Editing a minibinder against chinchilla glutathione transferase

The target is glutathione transferase from Chinchilla lanigera.

Target sequence: LAGKTAIEQCQVDAIVDTLNDFMSSFPWTEKNQEVKSHVFNELLTREAPHLLQDLETYLGDKEWLIGNSVTWADFYWDICSTTLLVFKPDLLDSHLRLVTLRKKVQAIPRIAAWVQRRPQTKL

Starting binder: MSKKERYKTRLRILRKLDKALKKGGDESSPEVKRLLSLLRSLASSSSSSPWFRYAFYKIYYYYFGFN

Predicted starting complex, target first:
């Protein structure tokens, strides 16, 4: 699921790093639930829209984020977005291209079976 | 550089790279080499992040850990 060429591998790594930088800014291990909820809400309402718009612009009319077939970048997008949608279900209402990408990833048979068997766990 | 500045810069570079490749660029093109070097300089250390550990567990269970 890495990209097929060295250039595509670099592009995949850059997308994954971008998603990691954003996701790592959330206080996953914060024990004070009021602080945690406040920071999550702030990030989801103020910062996430900027990343999502930039990512949707990068996706543009392409079928996948990188290259001609699904890569780790697309899987990582699906994992990150599925996690964030638990906290803000309307997060992607204005980003239909990103939603379409999620649906294509989730339609891959192995992923579809897993999604149906297990609810997404909040952490 | 803040994480927000980093991901915005990466996405800008990625868009420029897409344009260069559409114009026929490849690994030998000076502009493609420059853009790839910039992306590598913005690589992050993700292995110590609590999110990365959770994502790693989700990937593991996604492929191996259900009945």
């Amino acid at each position: 699921l890495a990209g097929k060429t060295a250039i595509e591998q670099c592009q995949v790594d850059a997308i994954v790093d971008t998603l990691n930088d954003f996701m790592s800014s959330f206080p996953w291990t914060e024990k004070n639930q009021e602080v945690k909820s406040h920071v999550f809400n702030e990030l989801l309402t103020r910062e996430a829209p900027h990343l999502l718009q930039d990512l949707e612009t990068y996706l543009g009319d392409k079928e996948w984020l990188i290259g001609n077939s699904v890569t780790w970048a697309d899987f990582y997008w699906d994992i990150c977005s599925t996690t964030l949608l638990v906290f803000k279900p309307d997060l992607l209402d204005s980003h239909l291209r990103l939603v379409t990408l999620r649906k294509k990833v989730q339609a891959i048979p192995r992923i579809a079976a897993w999604v149906q068997r297990r609810p997404q766990t909040k952490l | 550089m803040s994480k927000k500045e980093r991901y915005k810069t990466r996405l800008r570079i990625l868009r420029k790279l897409d344009k260069a490749l559409k114009k026929g660029g490849d690994e030998s093109s000076p502009e493609v080499k420059r853009l790839l070097s910039l992306l590598r300089s913005l690589a992050s250390s993700s292995s110590s992040s609590p999110w990365f550990r959770y994502a790693f567990y989700k990937i593991y269970y996604y492929y191996f850990g259900f009945n």

All structures and binding effects described here are predicted by computer rather than measured.

Q: Would A43->K hurt the starting binder's grip on the target?

A: No, predicted binding holds steady. The loop alanine only grazes target D17, while lysine forms salt bridges with target D13 and D17. These may gain little because water competes for surface charges. The starting design remains the reference, the best design so far.

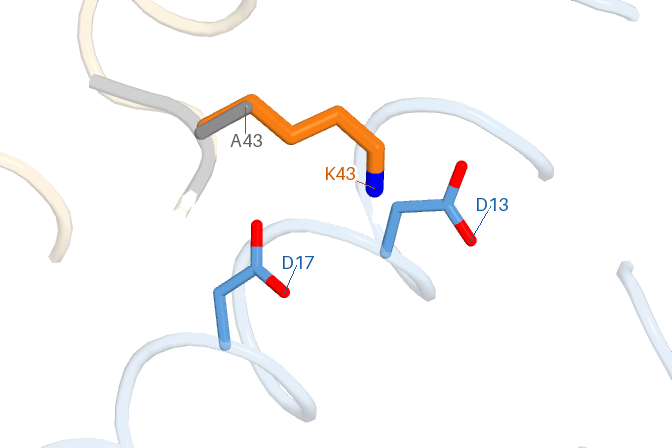
A43->K beside target D13 and D17, with the old side chain gray, the new one orange and target residues blue. Here and below, any dashes link polar atoms that lie close in one sampled model; the discussion ignores those that don't recur across predictions.

Q: Does binding survive Y7->I/F52->Y intact?

A: Yes, and it is predicted to improve. In helix 1, isoleucine keeps the old tyrosine's contacts with target T18 and F22 and trades target L51 for D21. In helix 3, position 52 goes from brushing target N20 and Y76 to resting against N20. Either edit could be responsible, and both enter the new reference.

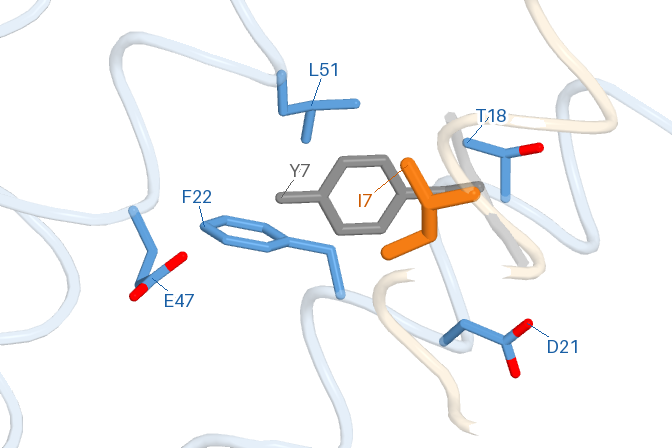
Y7->I with target T18, D21, F22, E47 and L51.

Q: Suppose we introduce L21->F. What happens to binding?

A: It is expected to stay put. Leucine and phenylalanine both lean on target I7 from helix 1, so the larger ring finds no new partner. The reference is unchanged.

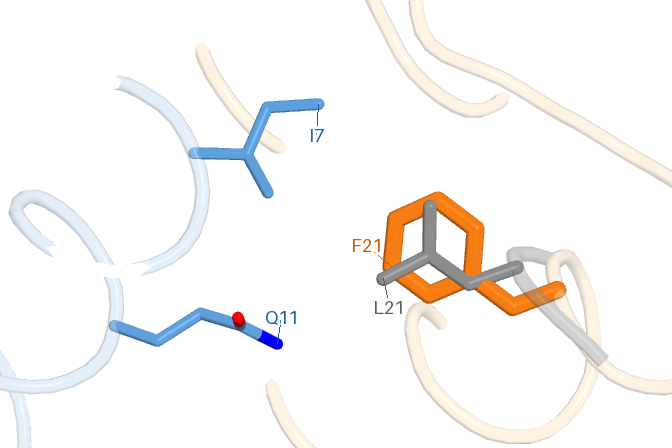
L21->F near target I7 and Q11.

Q: Is the A43->H/S44->M mutant predicted to bind more strongly?

A: No, it appears comparable. Histidine reaches further than alanine, touching target D13 and hydrogen bonding to target D17, but neighboring loop position 44 loses its backbone hydrogen bond to that same aspartate. The gain and loss may cancel, and the reference stands.

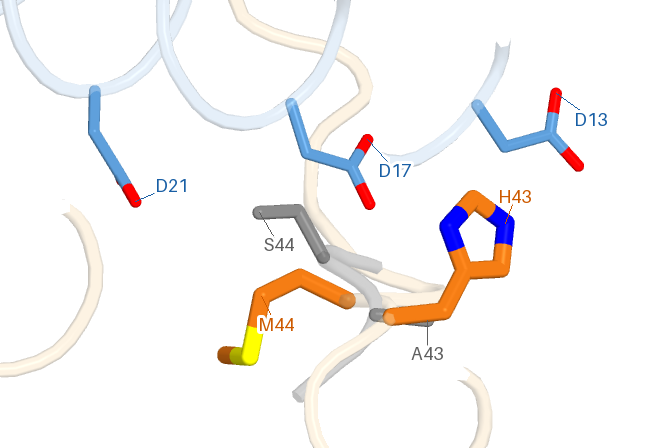
A43->H/S44->M with target D13, D17 and D21.

Q: Does the Y62->E mutant bind better or worse than the reference?

A: Neither, the prediction is about the same. This helix 3 position loses a backbone hydrogen bond to target W114 but still lies against it, suggesting that the tyrosine ring is dispensable. The edit is not kept.

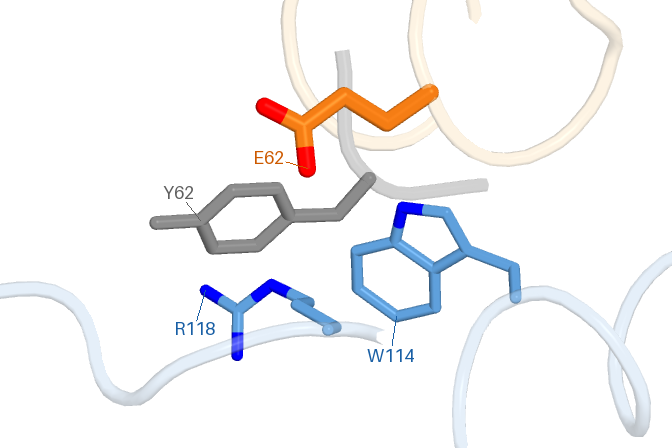
Y62->E beside target W114 and R118.

Q: Would W51->Y hurt the binder's grip?

A: No, it is predicted to improve it. Tyrosine keeps this helix 3 position against target M23, W28, C80 and T83. It exchanges tryptophan's hydrogen bonds to target N20 and Y76 for bonds to target T83 and the I79 backbone. Nearby, binder Y52 settles against target Y76, and binder F56 and Y60 against target W72, so the smaller ring may let the helix seat better. This mutant becomes the reference.

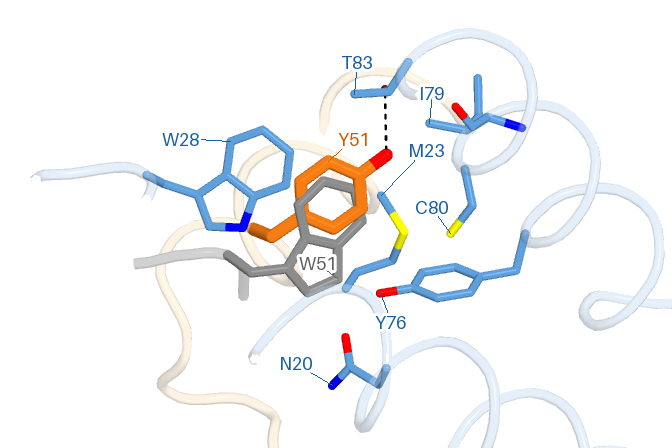
W51->Y among target N20, M23, W28, Y76, I79, C80 and T83.

Q: Does binding survive R15->M/A43->E/Y52->R intact?

A: Yes, it is predicted to be intact. Methionine in helix 1 adds target D54 and T57 to arginine's contact with target Y58. Position 43 still only skims target D17, and position 52 keeps target N20 but lets go of Y76. With no net benefit, the reference stays.

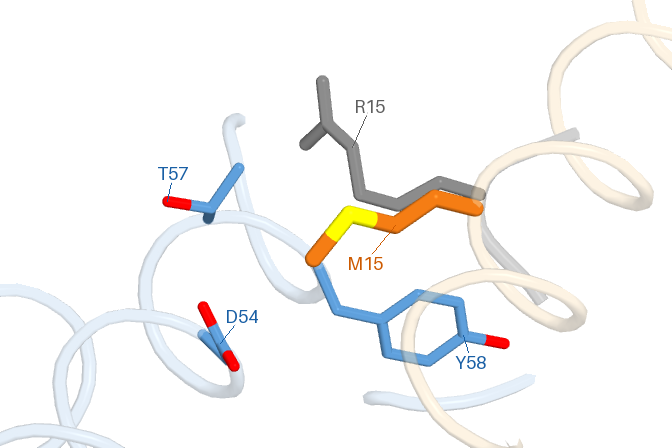
R15->M with target D54, T57 and Y58.

Q: What happens to binding if we introduce I59->V?

A: Predicted binding decreases. From helix 3, isoleucine nestles among target W72, F75, Y76 and I79. Valine, a carbon smaller, no longer reaches F75 or Y76 and probably underfills this hydrophobic patch. Isoleucine stays.

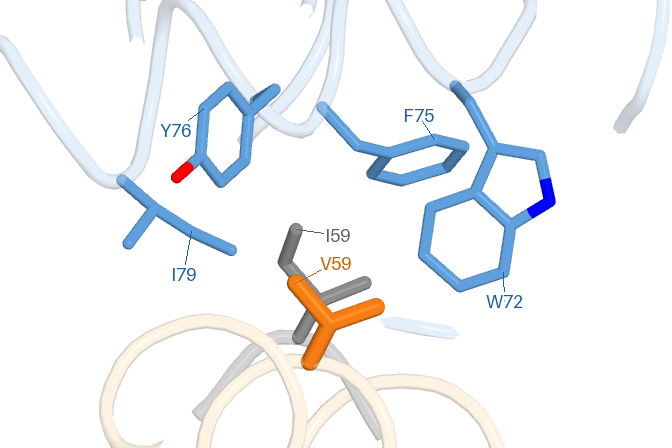
I59->V among target W72, F75, Y76 and I79.

Q: Is the L39->W mutant predicted to bind more strongly?

A: No, it appears to bind far more weakly. The helix 2 leucine sits against target C10 and A14. The mutant cannot be placed reliably on the target, so its contacts are unknown, though tryptophan is plausibly too bulky for the space. The edit is dropped.

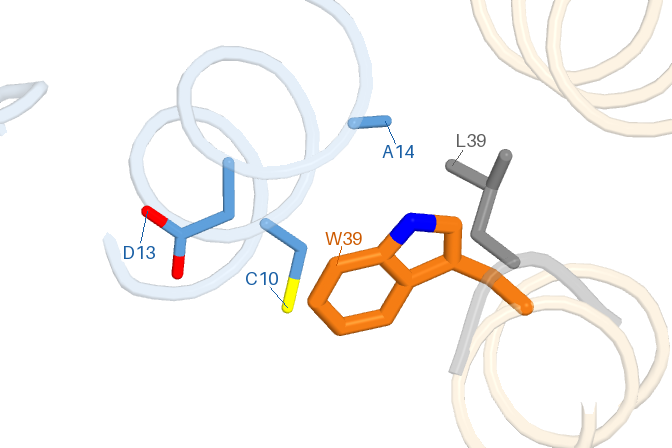
L39->W near target C10, D13 and A14.

Q: Made in the current reference, does A43->K bind better or worse?

A: Neither, computed binding is about the same. Where alanine hardly reaches target D17, lysine now pairs with target D13 alone. Once again a salt bridge from this loop brings no clear advantage, and alanine stays.

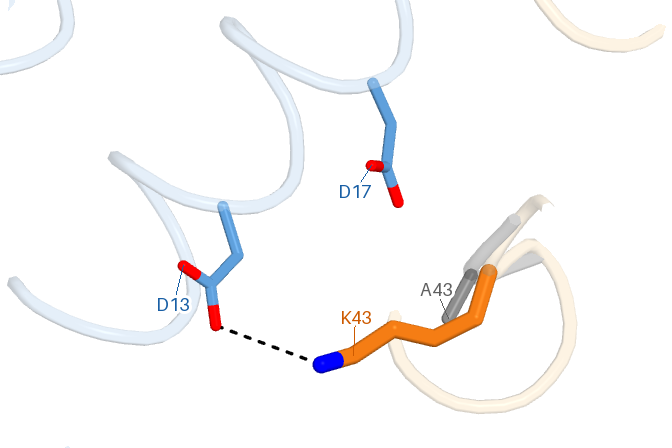
A43->K with target D13 and D17.

Q: Would the L11->I/S44->K/Y51->M mutant have a looser grip on the target?

A: Yes, binding is predicted to weaken. Position 11 in helix 1 still meets target T18 and D54, and position 44 keeps its backbone bond to target D17. Methionine at 51, however, gives up tyrosine's packing and hydrogen bonds and merely brushes target W28 and T29. Losing the ring is the likeliest cause, although it is not tested alone. None of the edits is kept.

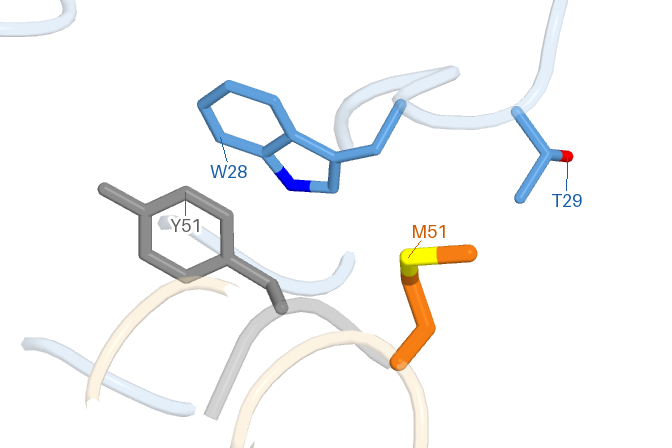
Y51->M near target W28 and T29, with the old binder laid onto the new pose.

Q: Does binding survive L39->D intact?

A: No, it is expected to weaken. Aspartate loses leucine's contact with target C10 and scarcely reaches A14, while binder L36 comes away from target I7. A short, charged side chain seems poorly suited to this nonpolar spot, and the reference keeps leucine.

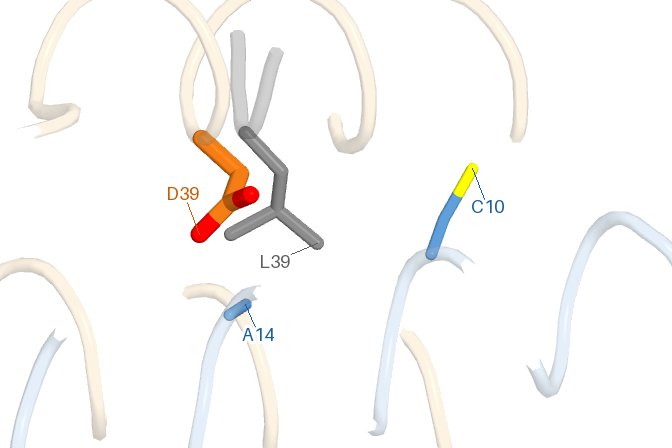
L39->D beside target C10 and A14.

Q: Suppose we make R6->E/I7->R/F64->Q. What happens to binding?

A: Modelled binding decreases. In helix 1, the salt bridge from binder R6 to target D21 gives way to neighboring negative charges. Arginine at 7 keeps isoleucine's partners, but glutamine at 64, in helix 3, loses phenylalanine's hold on target L1 and F75. Repulsion and lost hydrophobic packing could both contribute. The reference is unchanged.

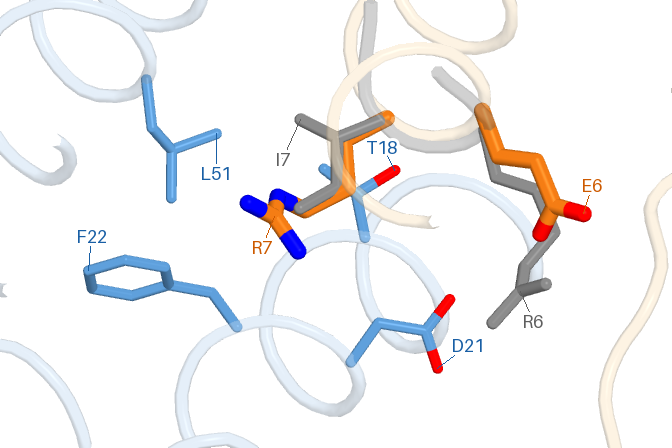
R6->E/I7->R with target T18, D21, F22 and L51.

Q: Is the G65->R mutant predicted to bind more strongly?

A: No, it appears comparable. This loop glycine near the binder's C-terminus has no lasting contact with the target, and arginine only skims target R110. The position seems peripheral, and glycine stays.

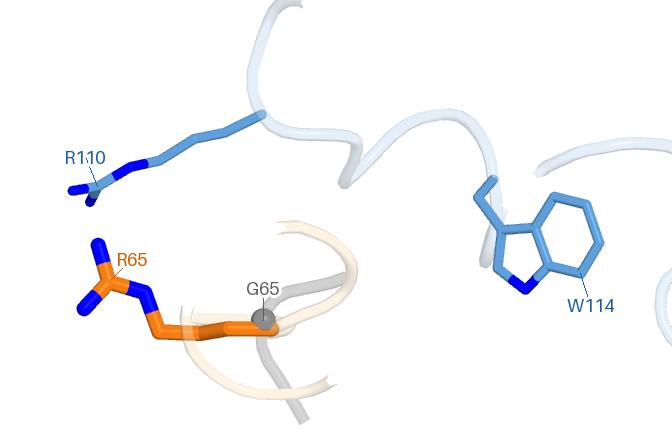
G65->R near target R110 and W114.

Q: Does Y51->F/Y60->F/G65->D bind better or worse than the reference?

A: Neither, it is predicted to be about the same. Phenylalanine at 51 lacks tyrosine's hydrogen bonds to target I79 and T83, but stays against target M23, W28 and C80 and adds Y76. Position 60 leaves target W72, and aspartate at 65 hardly meets target R110. This suggests that the ring at 51 matters more than its hydroxyl. The reference stands.

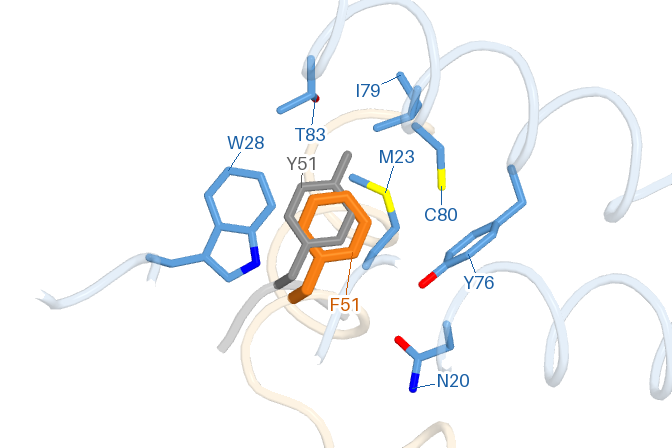
Y51->F among target N20, M23, W28, Y76, I79, C80 and T83.

Q: Would R10->Y/Y54->F/A55->L hurt the binder's grip?

A: Yes, predicted binding weakens sharply. Tyrosine at 10, in helix 1, hydrogen bonds to target D17 but forfeits arginine's salt bridge to target D21. In helix 3, position 54 loses a faint contact with target T83, and leucine at 55 fails to keep alanine's place against target Y76. Lost charge pairing and excess bulk are both plausible causes that this mutant cannot separate. It is set aside.

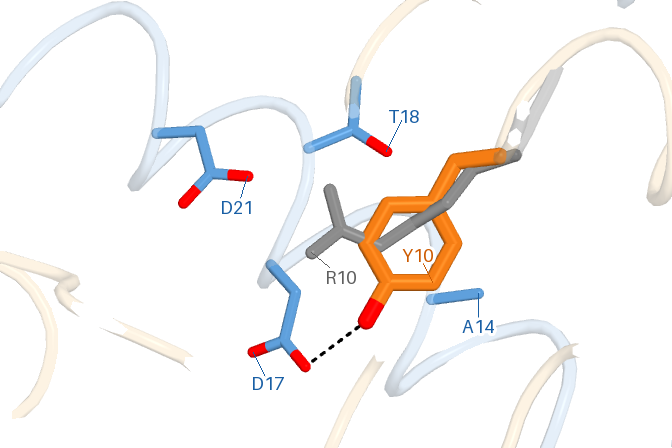
R10->Y with target A14, D17, T18 and D21.

Q: Does binding survive I59->A intact?

A: No, it weakens in the prediction. Like valine, alanine retains target W72 and I79 but loses F75 and Y76. The agreement suggests that this patch needs isoleucine's full reach, which the reference keeps.

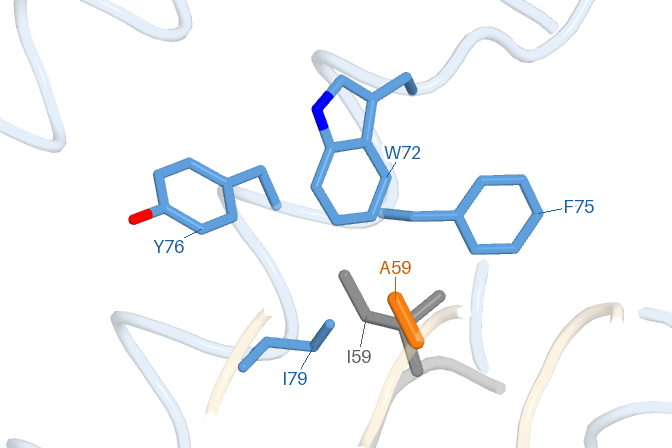
I59->A among target W72, F75, Y76 and I79.

Q: What happens to binding with S44->M/S46->L/F64->L?

A: Predicted binding increases. Methionine at 44 preserves serine's contacts with target D17, and leucine at 64 preserves phenylalanine's with target L1 and F75. In the loop, leucine at 46 rests on target N20, which serine only grazed. Binder S49 also gains a hydrogen bond to N20 as binder Y52 leaves it, and binder K58 reaches target W114. Closer loop packing may help, but no single edit can take the credit. This mutant becomes the reference.

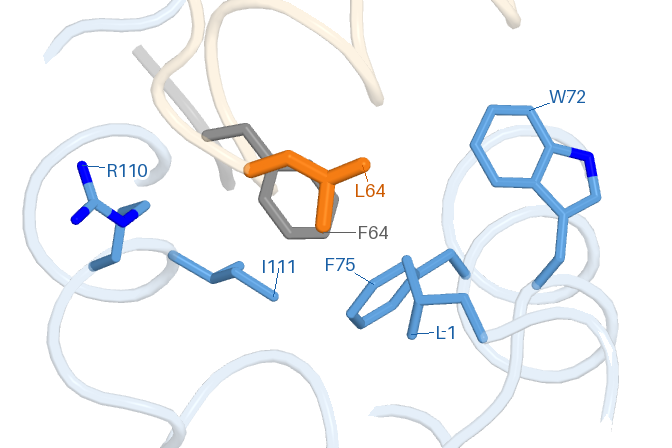
F64->L with target L1, W72, F75, R110 and I111.

That reference is the best design overall. It carries Y7->I/S44->M/S46->L/W51->Y/F52->Y/F64->L, has a confidently modelled interface, and is predicted to bind far better than the start.

Final binder: MSKKERIKTRLRILRKLDKALKKGGDESSPEVKRLLSLLRSLAMSLSSSPYYRYAFYKIYYYYLGFN

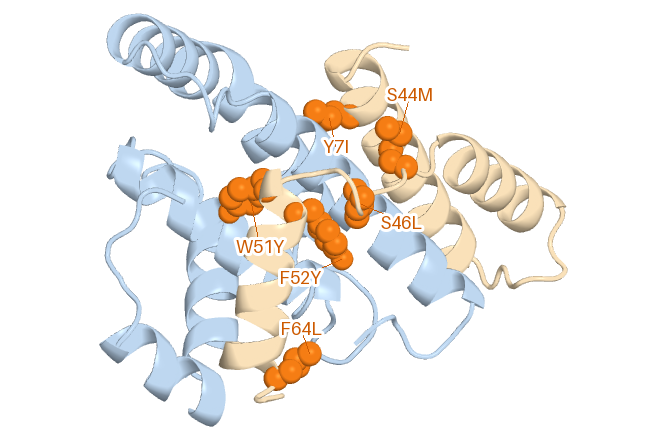
The final complex, with the target pale blue, the binder pale orange and side chains that differ from the start as orange spheres.

Along helix 1, the predictions favor positive charge facing target D21, supplied by binder R6 and R10. Mutants that remove either arginine fare worse, though always with other edits present. Beside them, binder I7, L11 and L14 provide aliphatic packing around target A14, I15, T18 and F22. On helix 2, position 39 is best served by a medium hydrophobic side chain against target C10 and A14, with leucine preferred to both bulky tryptophan and charged aspartate.

On helix 3, the predictions favor a single aromatic ring at 51, tyrosine or apparently phenylalanine, against target M23, W28 and C80. They also favor isoleucine at 59, filling the patch formed by target W72, F75, Y76 and I79. More tentatively, since the evidence comes from combined edits, they support a small residue at 55, a hydrophobic one at 64 and leucine at loop position 46.

The changes they discourage are shrinking binder position 59, removing the ring at 51 and placing negative charge beside target D21. Extra salt bridges from binder position 43 and added charge at 65 are tolerated, but bring no predicted gain in binding.